# An antibody Fv against a GntR-family regulatory protein

The binder covered a surface made of two helical segments and several loops on a GntR-family regulatory protein from Actinomycetes. Basic side chains bordered a small hydrophobic patch there, and a polar, largely acidic tail ran alongside. All structures and binding effects here were computed rather than measured, and may be mistaken.

Target sequence: MDWDTGEYVWKQVADVIRQRIKDGQYRPRTPIPSEIRLAEELGVAKGTIRKAVAHLREAGALYTLPQKGTFVSATDNRGDHDEDTRAK

Starting Fv: VH: QVQLVQSGAEVKKPGASVKVSCKASGYTLTSQEMHWVRQAPGQGLEWIGYINPFLERIYYNQKFKNRVTMTRDTSTSTAYMELSRLRSEDTAVYYCARVIRPESGGATGMGIWGQGTTLTVSS VL: DIQMTQSPSSLSASVGDRVTITCKASQSLSYGGFNDLNWYQQKPGKAPKLLIYAASNLQSGVPSRFSGSGSGTDFTLTISPVQAEDFATYYCQQYRTNPWTFGAGTKLELK

Here is the predicted structure of the unmutated complex.
């Protein structure tokens, strides 16, 4: 990934994951890839993934079950087929 | 400590529009999914829809699809619901509600509610 | 749309009683290991208050005399023992599909 030098990399990683949730690549109540897998895929340190995931958890988009992984929150599933104009 | 404070009561004539505000305080709004629910006098609860600005998602109950618009202003932590082409059946108390974020995150519910805004539509 | 049917529409009870309210969904509310069913309490002139989420989880600050059970299409709210402050109307609500829908309510009255 080519990261914008004008913004913290962890914030840009958070936006990549947010977009994947929004686009339905990561489905509600299913795990996202592990920290190690995401770090390899995106070419960043595991600590960067951890910080991005923590931000998304605070925002309510993800939740983590110890020893089981990090999952997409339930409240996000309803939007795969939103009929109206998306929030701007 | 999150609070939702709604705008005051409204009296409207049929055919008019109303815009209800819902101001959040006591918490950051980056992840705010806001729902709107109404209750006609002596009746049960009716879900209108939600806006989730973080995921850029809106859903309107089909019953209201062509008459309702939900927006928000992050700088003022305020959500809005506008209902147009009002009719007497729209007389109700209108609530904003924010979903909870339980530890599991796989579950949710409307855990924080505004005090309600009474709308009366009469000739 | 998923229709929610509550029973009974009203009931009378005394302080100390055990009360059971039922809610039946027209389609299963099970998804991803959860049952997408909430219970709310509402007193006259006030906003609803969340009691139970995901069928059986007690919301913060709600007394343990409230409990929820059930799965799939059949759900139960139990209040035991009933206290004076529990006389109110109770609603079940599903969030499995849009639109979210509520039961018609159950009014719990002092005998």
């Amino acid at each position: 990934m080519d990261w914008d030098t004008g913004e913290y990399v962890w914030k840009q990683v958070a936006d990549v994951i947010r977009q994947r949730i929004k686009d339905g690549q990561y489905r509600p109540r299913t795990p996202i890839p592990s920290e190690i897998r995401l770090a390899e895929e995106l070419g960043v340190a595991k600590g960067t993934i951890r910080k991005a995931v923590a931000h998304l958890r605070e925002a309510g988009a993800l939740y983590t079950l110890p020893q089981k992984g990090t999952f997409v929150s339930a409240t996000d599933n309803r939007g795969d087929h939103d009929e109206d104009t998306r929030a701007k | 400590q999150v609070q939702l404070v709604q705008s005051g009561a409204e009296v409207k004539k049929p055919g008019a529009s109303v815009k209800v505000s819902c101001k959040a305080s006591g918490y950051t709004l980056t992840s705010q999914e806001m729902h709107w629910v109404r209750q006609a006098p002596g009746q049960g609860l009716e879900w209108i829809g939600y806006i989730n600005p973080f995921l850029e998602r809106i859903y309107y109950n089909q019953k209201f699809k062509n008459r309702v618009t939900m927006t928000r202003d992050t700088s003022t932590s305020t959500a809005y619901m506008e209902l147009s082409r009002l009719r007497s059946e729209d007389t109700a108390v209108y609530y904003c509600a924010r979903v909870i974020r339980p530890e599991s995150g796989g579950a949710t519910g409307m855990g924080i509610w505004g005090q309600g805004t009474t709308l009366t539509v009469s000739s | 749309d998923i229709q929610m049917t509550q029973s009974p529409s009203s009931l009378s009870a005394s302080v100390g009683d055990r009360v059971t309210i039922t809610c039946k969904a027209s389609q299963s509310l099970s998804y991803g290991g959860f049952n997408d069913l909430n219970w709310y309490q509402q007193k006259p002139g006030k906003a609803p208050k969340l009691l139970i989420y995901a069928a059986s989880n007690l919301q913060s600050g709600v007394p343990s005399r409230f409990s929820g059970s059930g799965s799939g299409t059949d759900f139960t709210l139990t209040i035991s023992p009933v206290q004076a402050e529990d006389f109110a109307t109770y609603y079940c609500q599903q969030y499995r599909t849009n639109p979210w829908t509520f039961g018609a309510g159950t009014k719990l009255e002092l005998k």

Binder residues are marked heavy or light, and unmarked residues belong to the target. Numbering is sequential along each chain. Each round began from the working design, the best one up to that point.

## Heavy CDR2 and the light-chain contacts with R29

Where heavy S31E, heavy R57P and light D36E were made, in round 1, predicted affinity fell. Heavy R57 had hydrogen-bonded to the backbone of I21 and K22, light D36 had formed a salt bridge with R29, and heavy S31 had grazed A59. Proline cannot donate those hydrogen bonds, a plausible cost, but the variant could not be placed reliably on the target.

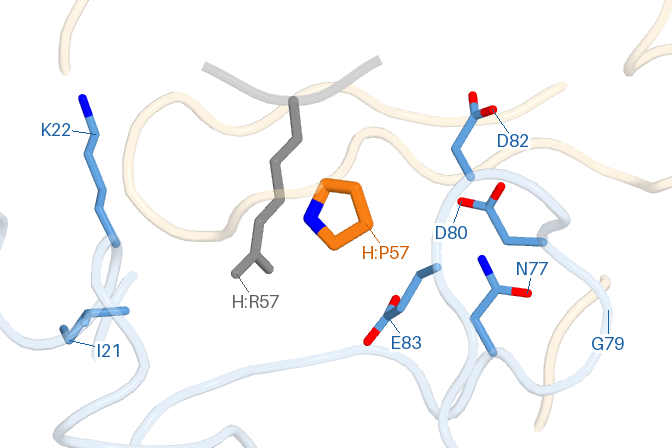
Heavy R57P near I21 and K22, with the old side chain gray, the new one orange and target residues blue. Here and below, any dashes link polar atoms that lie close in one sampled model; the text goes by what most predictions agree on, which may be fewer bonds.

Per the model, round 2's heavy I58L, heavy Y59W and heavy A107T probably lowered affinity. Heavy I58 had rested against A87, while heavy Y59 had only brushed D82 and E83, and heavy A107 had skimmed R29 and A74. No dependable complex emerged, and such sparse contacts did not explain the loss.

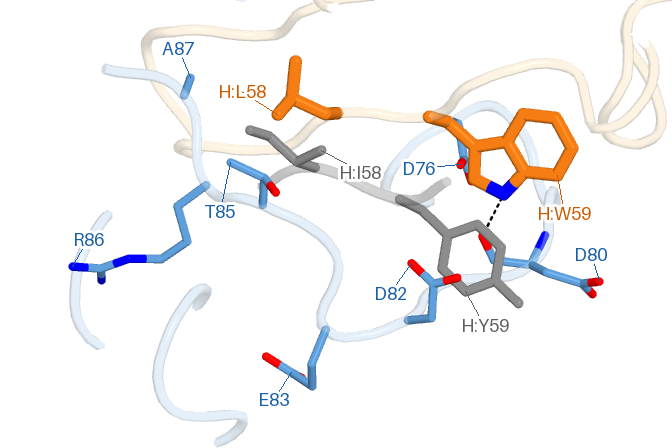
Heavy I58L and heavy Y59W beside D82, E83 and A87.

The round 3 variant, carrying heavy S31I, heavy I58D and light Y95N, lost predicted affinity. Heavy S31 had made only a glancing contact with A59, as had light Y95 with R29 and R78. An aspartate at heavy 58 may have been repelled by the acidic tail, although the new binding mode was too uncertain to check.

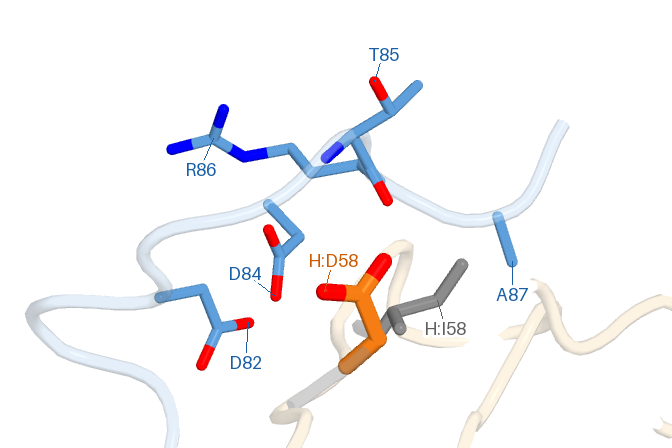
Heavy I58D, laid onto the earlier pose, near D82, D84 and A87.

Round 4 brought heavy F54W, heavy I58P and light D36Q: modelled binding deteriorated against the working design. Heavy F54 had nestled among R18, L56, A59 and A61. Tryptophan might have crowded that patch, proline might have strained the backbone, and glutamine lacked the charge to pair with R29. No trustworthy structure was available to separate these possibilities.

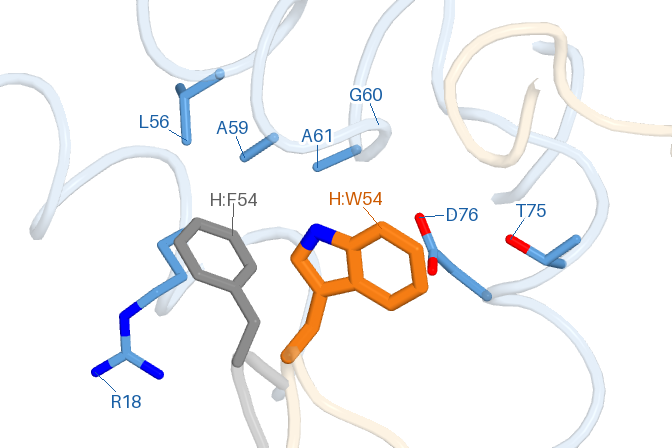
Heavy F54W, laid onto the earlier pose, among R18, L56, A59 and A61.

## The CDR3 loops

It seemed from the prediction that heavy R101L, heavy G105D and heavy A107F, in round 5, left affinity lower. Heavy R101 had lain against G60 and hydrogen-bonded to the E58 backbone, while heavy G105 had shared a main-chain hydrogen bond with A74. Larger side chains at heavy 105 and 107 could have obstructed that close approach, but the variant's placement was unresolved.

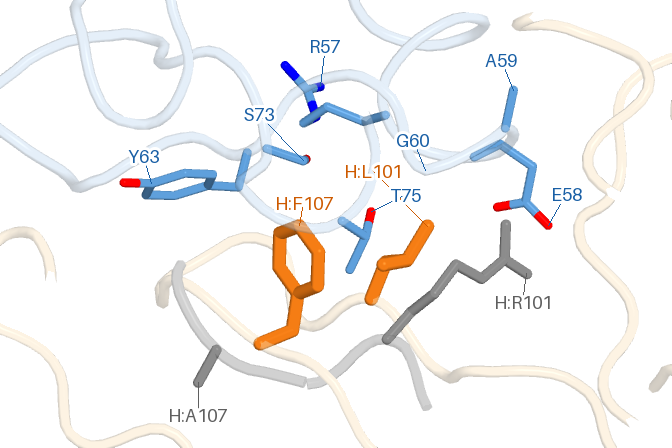
Heavy R101L and heavy A107F with E58, G60 and T75.

With heavy P102S and light W100F, in round 6, affinity was expected to decrease. Neither original residue had held a consistent contact, and the variant found no convincing position on the target, so contacts offered no explanation.

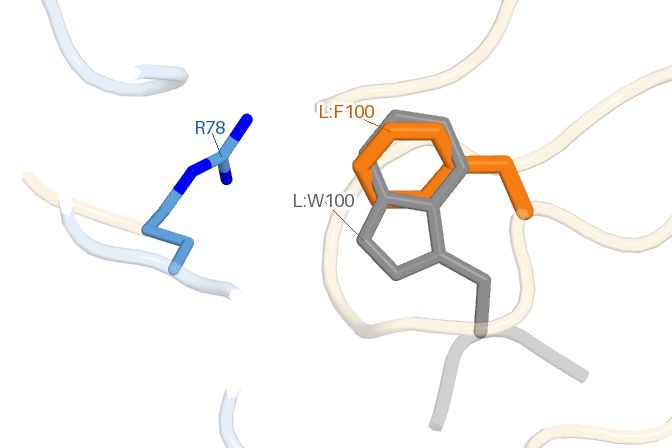
Light W100F beside R78.

## The helical patch and its surroundings

Where heavy Y50Q, heavy I58N and heavy E103L were made, in round 7, computed affinity was roughly preserved. Heavy Q50 picked up a faint contact with D76, heavy N58 let go of A87, and heavy L103 grazed Y63 as the glutamate had. The Fv shifted, parting heavy F54 from A59 and breaking the bond from heavy R101 to E58. These contacts were apparently dispensable in this combination, and the starting Fv remained the working design.

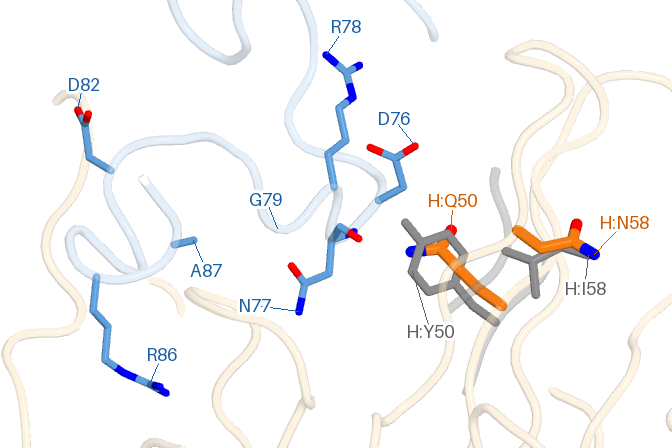
Heavy I58N and heavy Y50Q with D76, R78 and A87.

Per the model, round 8's heavy L55Y, heavy E103Y and light G32K probably boosted affinity. Heavy L55 had leaned only on D76, whereas the tyrosine also reached R18, I21 and K22, with a backbone hydrogen bond to K22. An aromatic ring suits the aliphatic stems of such side chains. Light K32 lay along R29 and T30, where glycine had scarcely reached R29, and heavy Y103 made no lasting contact.

The pose moved, bringing light Y31 against P28, while heavy E56 lost its salt bridge to R18, heavy I58 left A87 and heavy R101 released E58. The broader packing plausibly outweighed these losses, though no substitution was isolated. All three entered the working design.

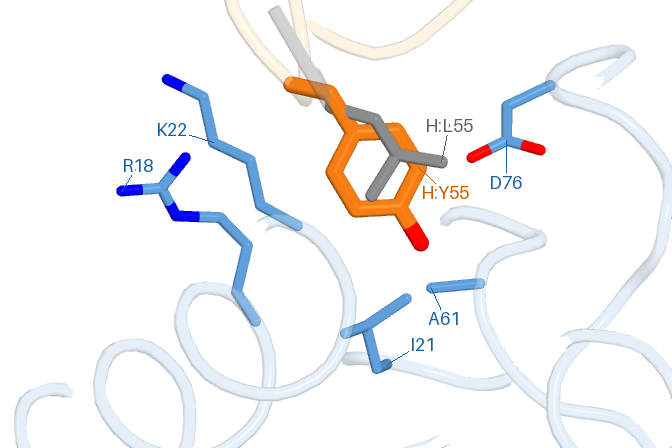
Heavy L55Y among R18, I21, K22 and D76.

## Aromatic side chains across the interface

The light W100F variant of round 9 lost a great deal of predicted affinity. In the new working design, the tryptophan had both pressed against N77 and hydrogen-bonded to it. Phenylalanine is smaller and has no indole NH, so either difference could have mattered; its own contacts could not be established.

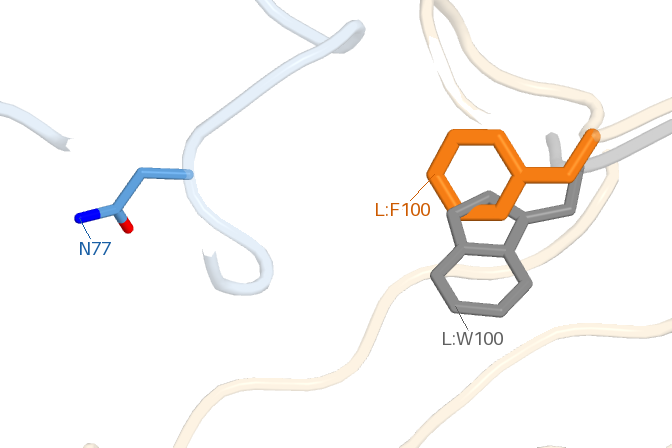
Light W100F beside N77.

Round 10 introduced light Y31R alone: modelled binding deteriorated sharply. The tyrosine had covered P28 and made a backbone hydrogen bond to R29, whereas the arginine variant had no credible pose. Aromatic rings sit well on proline, and a positive charge may also have been unwelcome so near R29.

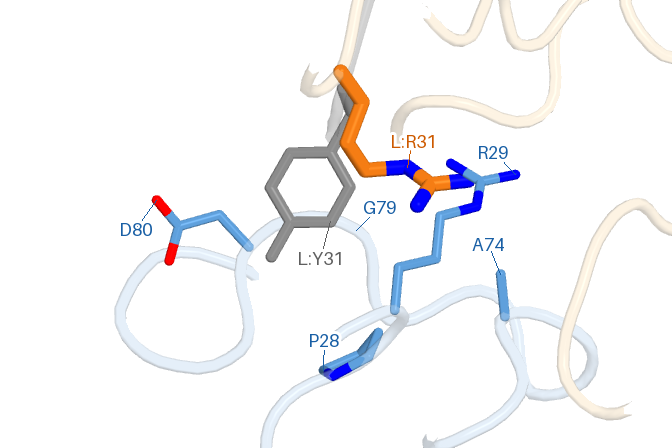
Light Y31R, laid onto the earlier pose, near P28 and R29.

It seemed that heavy Y55E, in round 11, left computed affinity far lower. The ring spanning R18, I21, K22 and D76 was gone, and no reliable arrangement replaced it. Since leucine and tyrosine had both been accommodated, the site probably needed nonpolar surface despite its basic residues, and D76 may have repelled the glutamate.

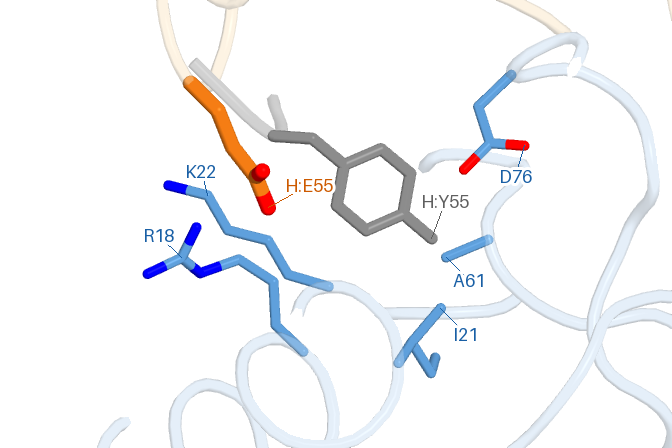
Heavy Y55E, laid onto the earlier pose, with R18, I21, K22 and D76.

Given heavy A107Y, light F34D and light T97Y, in round 12, affinity was expected to drop steeply. Light F34 had flanked R29, heavy A107 had brushed R29 and T75, and light T97 had lacked a regular partner. Losing the ring beside R29 or adding bulk to the loops could each have been responsible, and the complex was too poorly defined to tell.

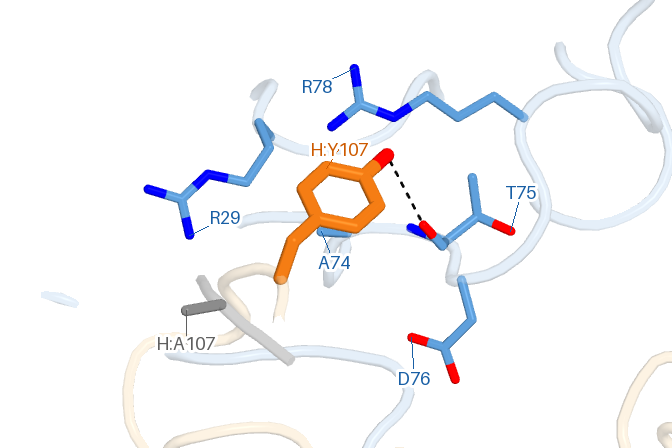
Heavy A107Y near R29, A74 and T75.

Where heavy E33L, heavy F54D and light F34E were made, in round 13, predicted affinity plunged. Heavy E33 had only skimmed T75, but the two phenylalanines had covered the L56 patch and R29. No secure pose was found. Carboxylates are costly to bury and were probably poor replacements for those rings, even with arginines nearby. The round 8 design was retained.

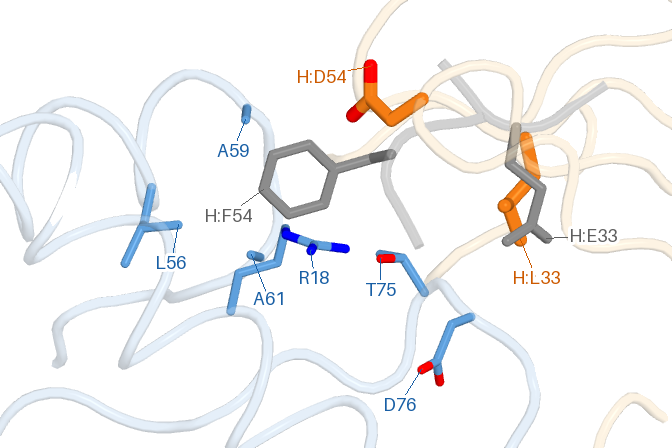
Heavy F54D and heavy E33L, laid onto the earlier pose, with R18, L56, A61 and T75.

## Around G60

Per the model, heavy R101L on its own, in round 14, probably raised affinity. The arginine had by then been touching G60 and T75, with hydrogen bonds to both. Leucine kept the G60 contact, and the Fv shifted so that heavy Y50 and heavy N52 met D76 while heavy T108 left T75. A compact nonpolar residue may have been cheaper to bury here. It was carried forward, which suggested that round 5 had suffered from the accompanying substitutions or the earlier background.

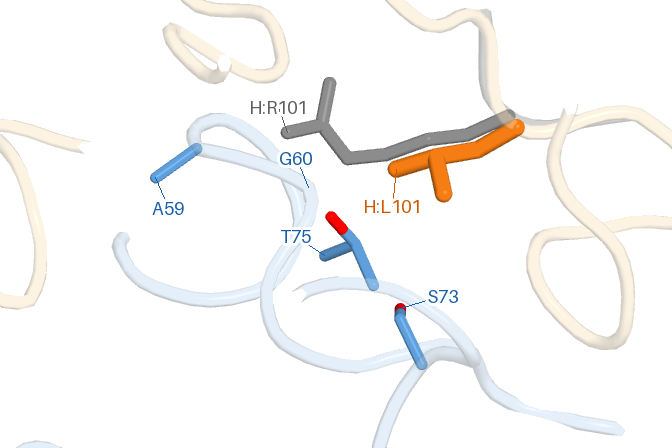
Heavy R101L beside G60 and T75.

The round 15 variant, with heavy L29S and heavy P102L, gained predicted affinity. Heavy L29 had grazed E58, but neither the old proline nor either new residue consistently touched the target. The contacts did not explain the gain, which may have involved loop conformation. Both substitutions were kept.

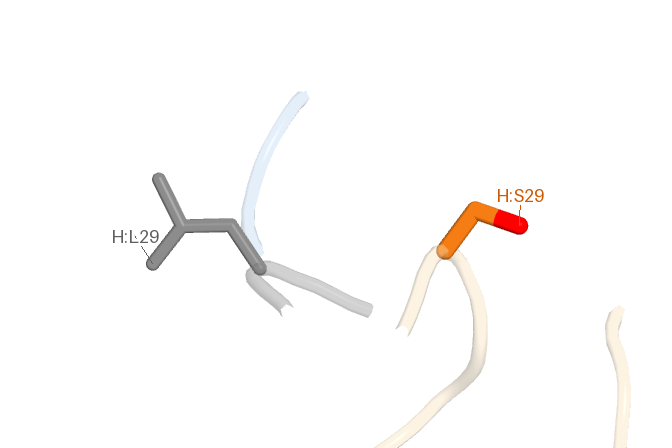
Heavy L29S, with the old binder laid onto the new pose and no target residue close enough to draw.

Round 16 combined heavy T30K, light S30E and light P99L: modelled binding improved over the working design. Heavy K30 settled against G60, where threonine had made no persistent contact. Neither light-chain position engaged the target steadily before or after, yet light Y31 gained a hydrogen bond to the P28 backbone, and light N98 met N77 and bonded to the R78 backbone. Some of the benefit may therefore have been indirect. All three were adopted.

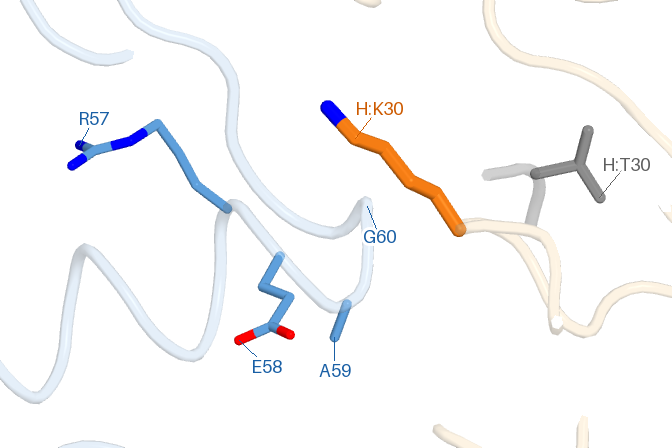
Heavy T30K near E58, A59 and G60.

## The whole interface

The round 16 design was the best overall, and was predicted to bind far better than the start, in a confidently modelled complex. It carried heavy-chain L29S, T30K, L55Y, R101L, P102L and E103Y, with light-chain S30E, G32K and P99L.

Final Fv: VH: QVQLVQSGAEVKKPGASVKVSCKASGYTSKSQEMHWVRQAPGQGLEWIGYINPFYERIYYNQKFKNRVTMTRDTSTSTAYMELSRLRSEDTAVYYCARVILLYSGGATGMGIWGQGTTLTVSS VL: DIQMTQSPSSLSASVGDRVTITCKASQSLEYKGFNDLNWYQQKPGKAPKLLIYAASNLQSGVPSRFSGSGSGTDFTLTISPVQAEDFATYYCQQYRTNLWTFGAGTKLELK

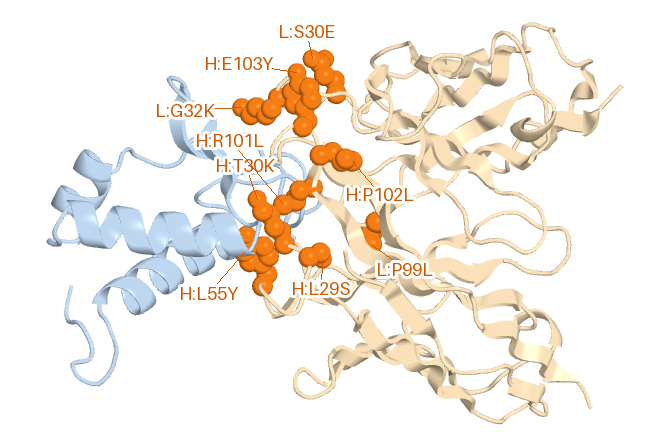
The final complex, with the target pale blue, the binder pale orange and side chains that differ from the start as orange spheres.

The predictions favored two aromatic clusters. Heavy F54 and heavy Y55 covered the patch formed by R18, I21, L56, A59 and A61, with salt bridges at its rim from heavy E56 to K22 and heavy R57 to D76. Light Y31 and light F34 met P28 and R29, supported by the long side chain of light K32 and the charge of light D36.

Elsewhere, they favored leucine over arginine at heavy 101, against G60 and T75, and glycines at heavy 105 and 106 supplied backbone hydrogen bonds. Light N98 and light W100 held the N77–R78 loop with an amide and a large ring, while heavy E33 paired with R78 and light R96 with D82.

The clearest things to avoid, each predicted from a single substitution, were glutamate at heavy 55, arginine at light 31 and phenylalanine at light 100. Acids at heavy 54 or light 34, prolines in heavy CDR2 and larger residues at heavy 107 also looked unfavorable, though they were only ever tried in combination.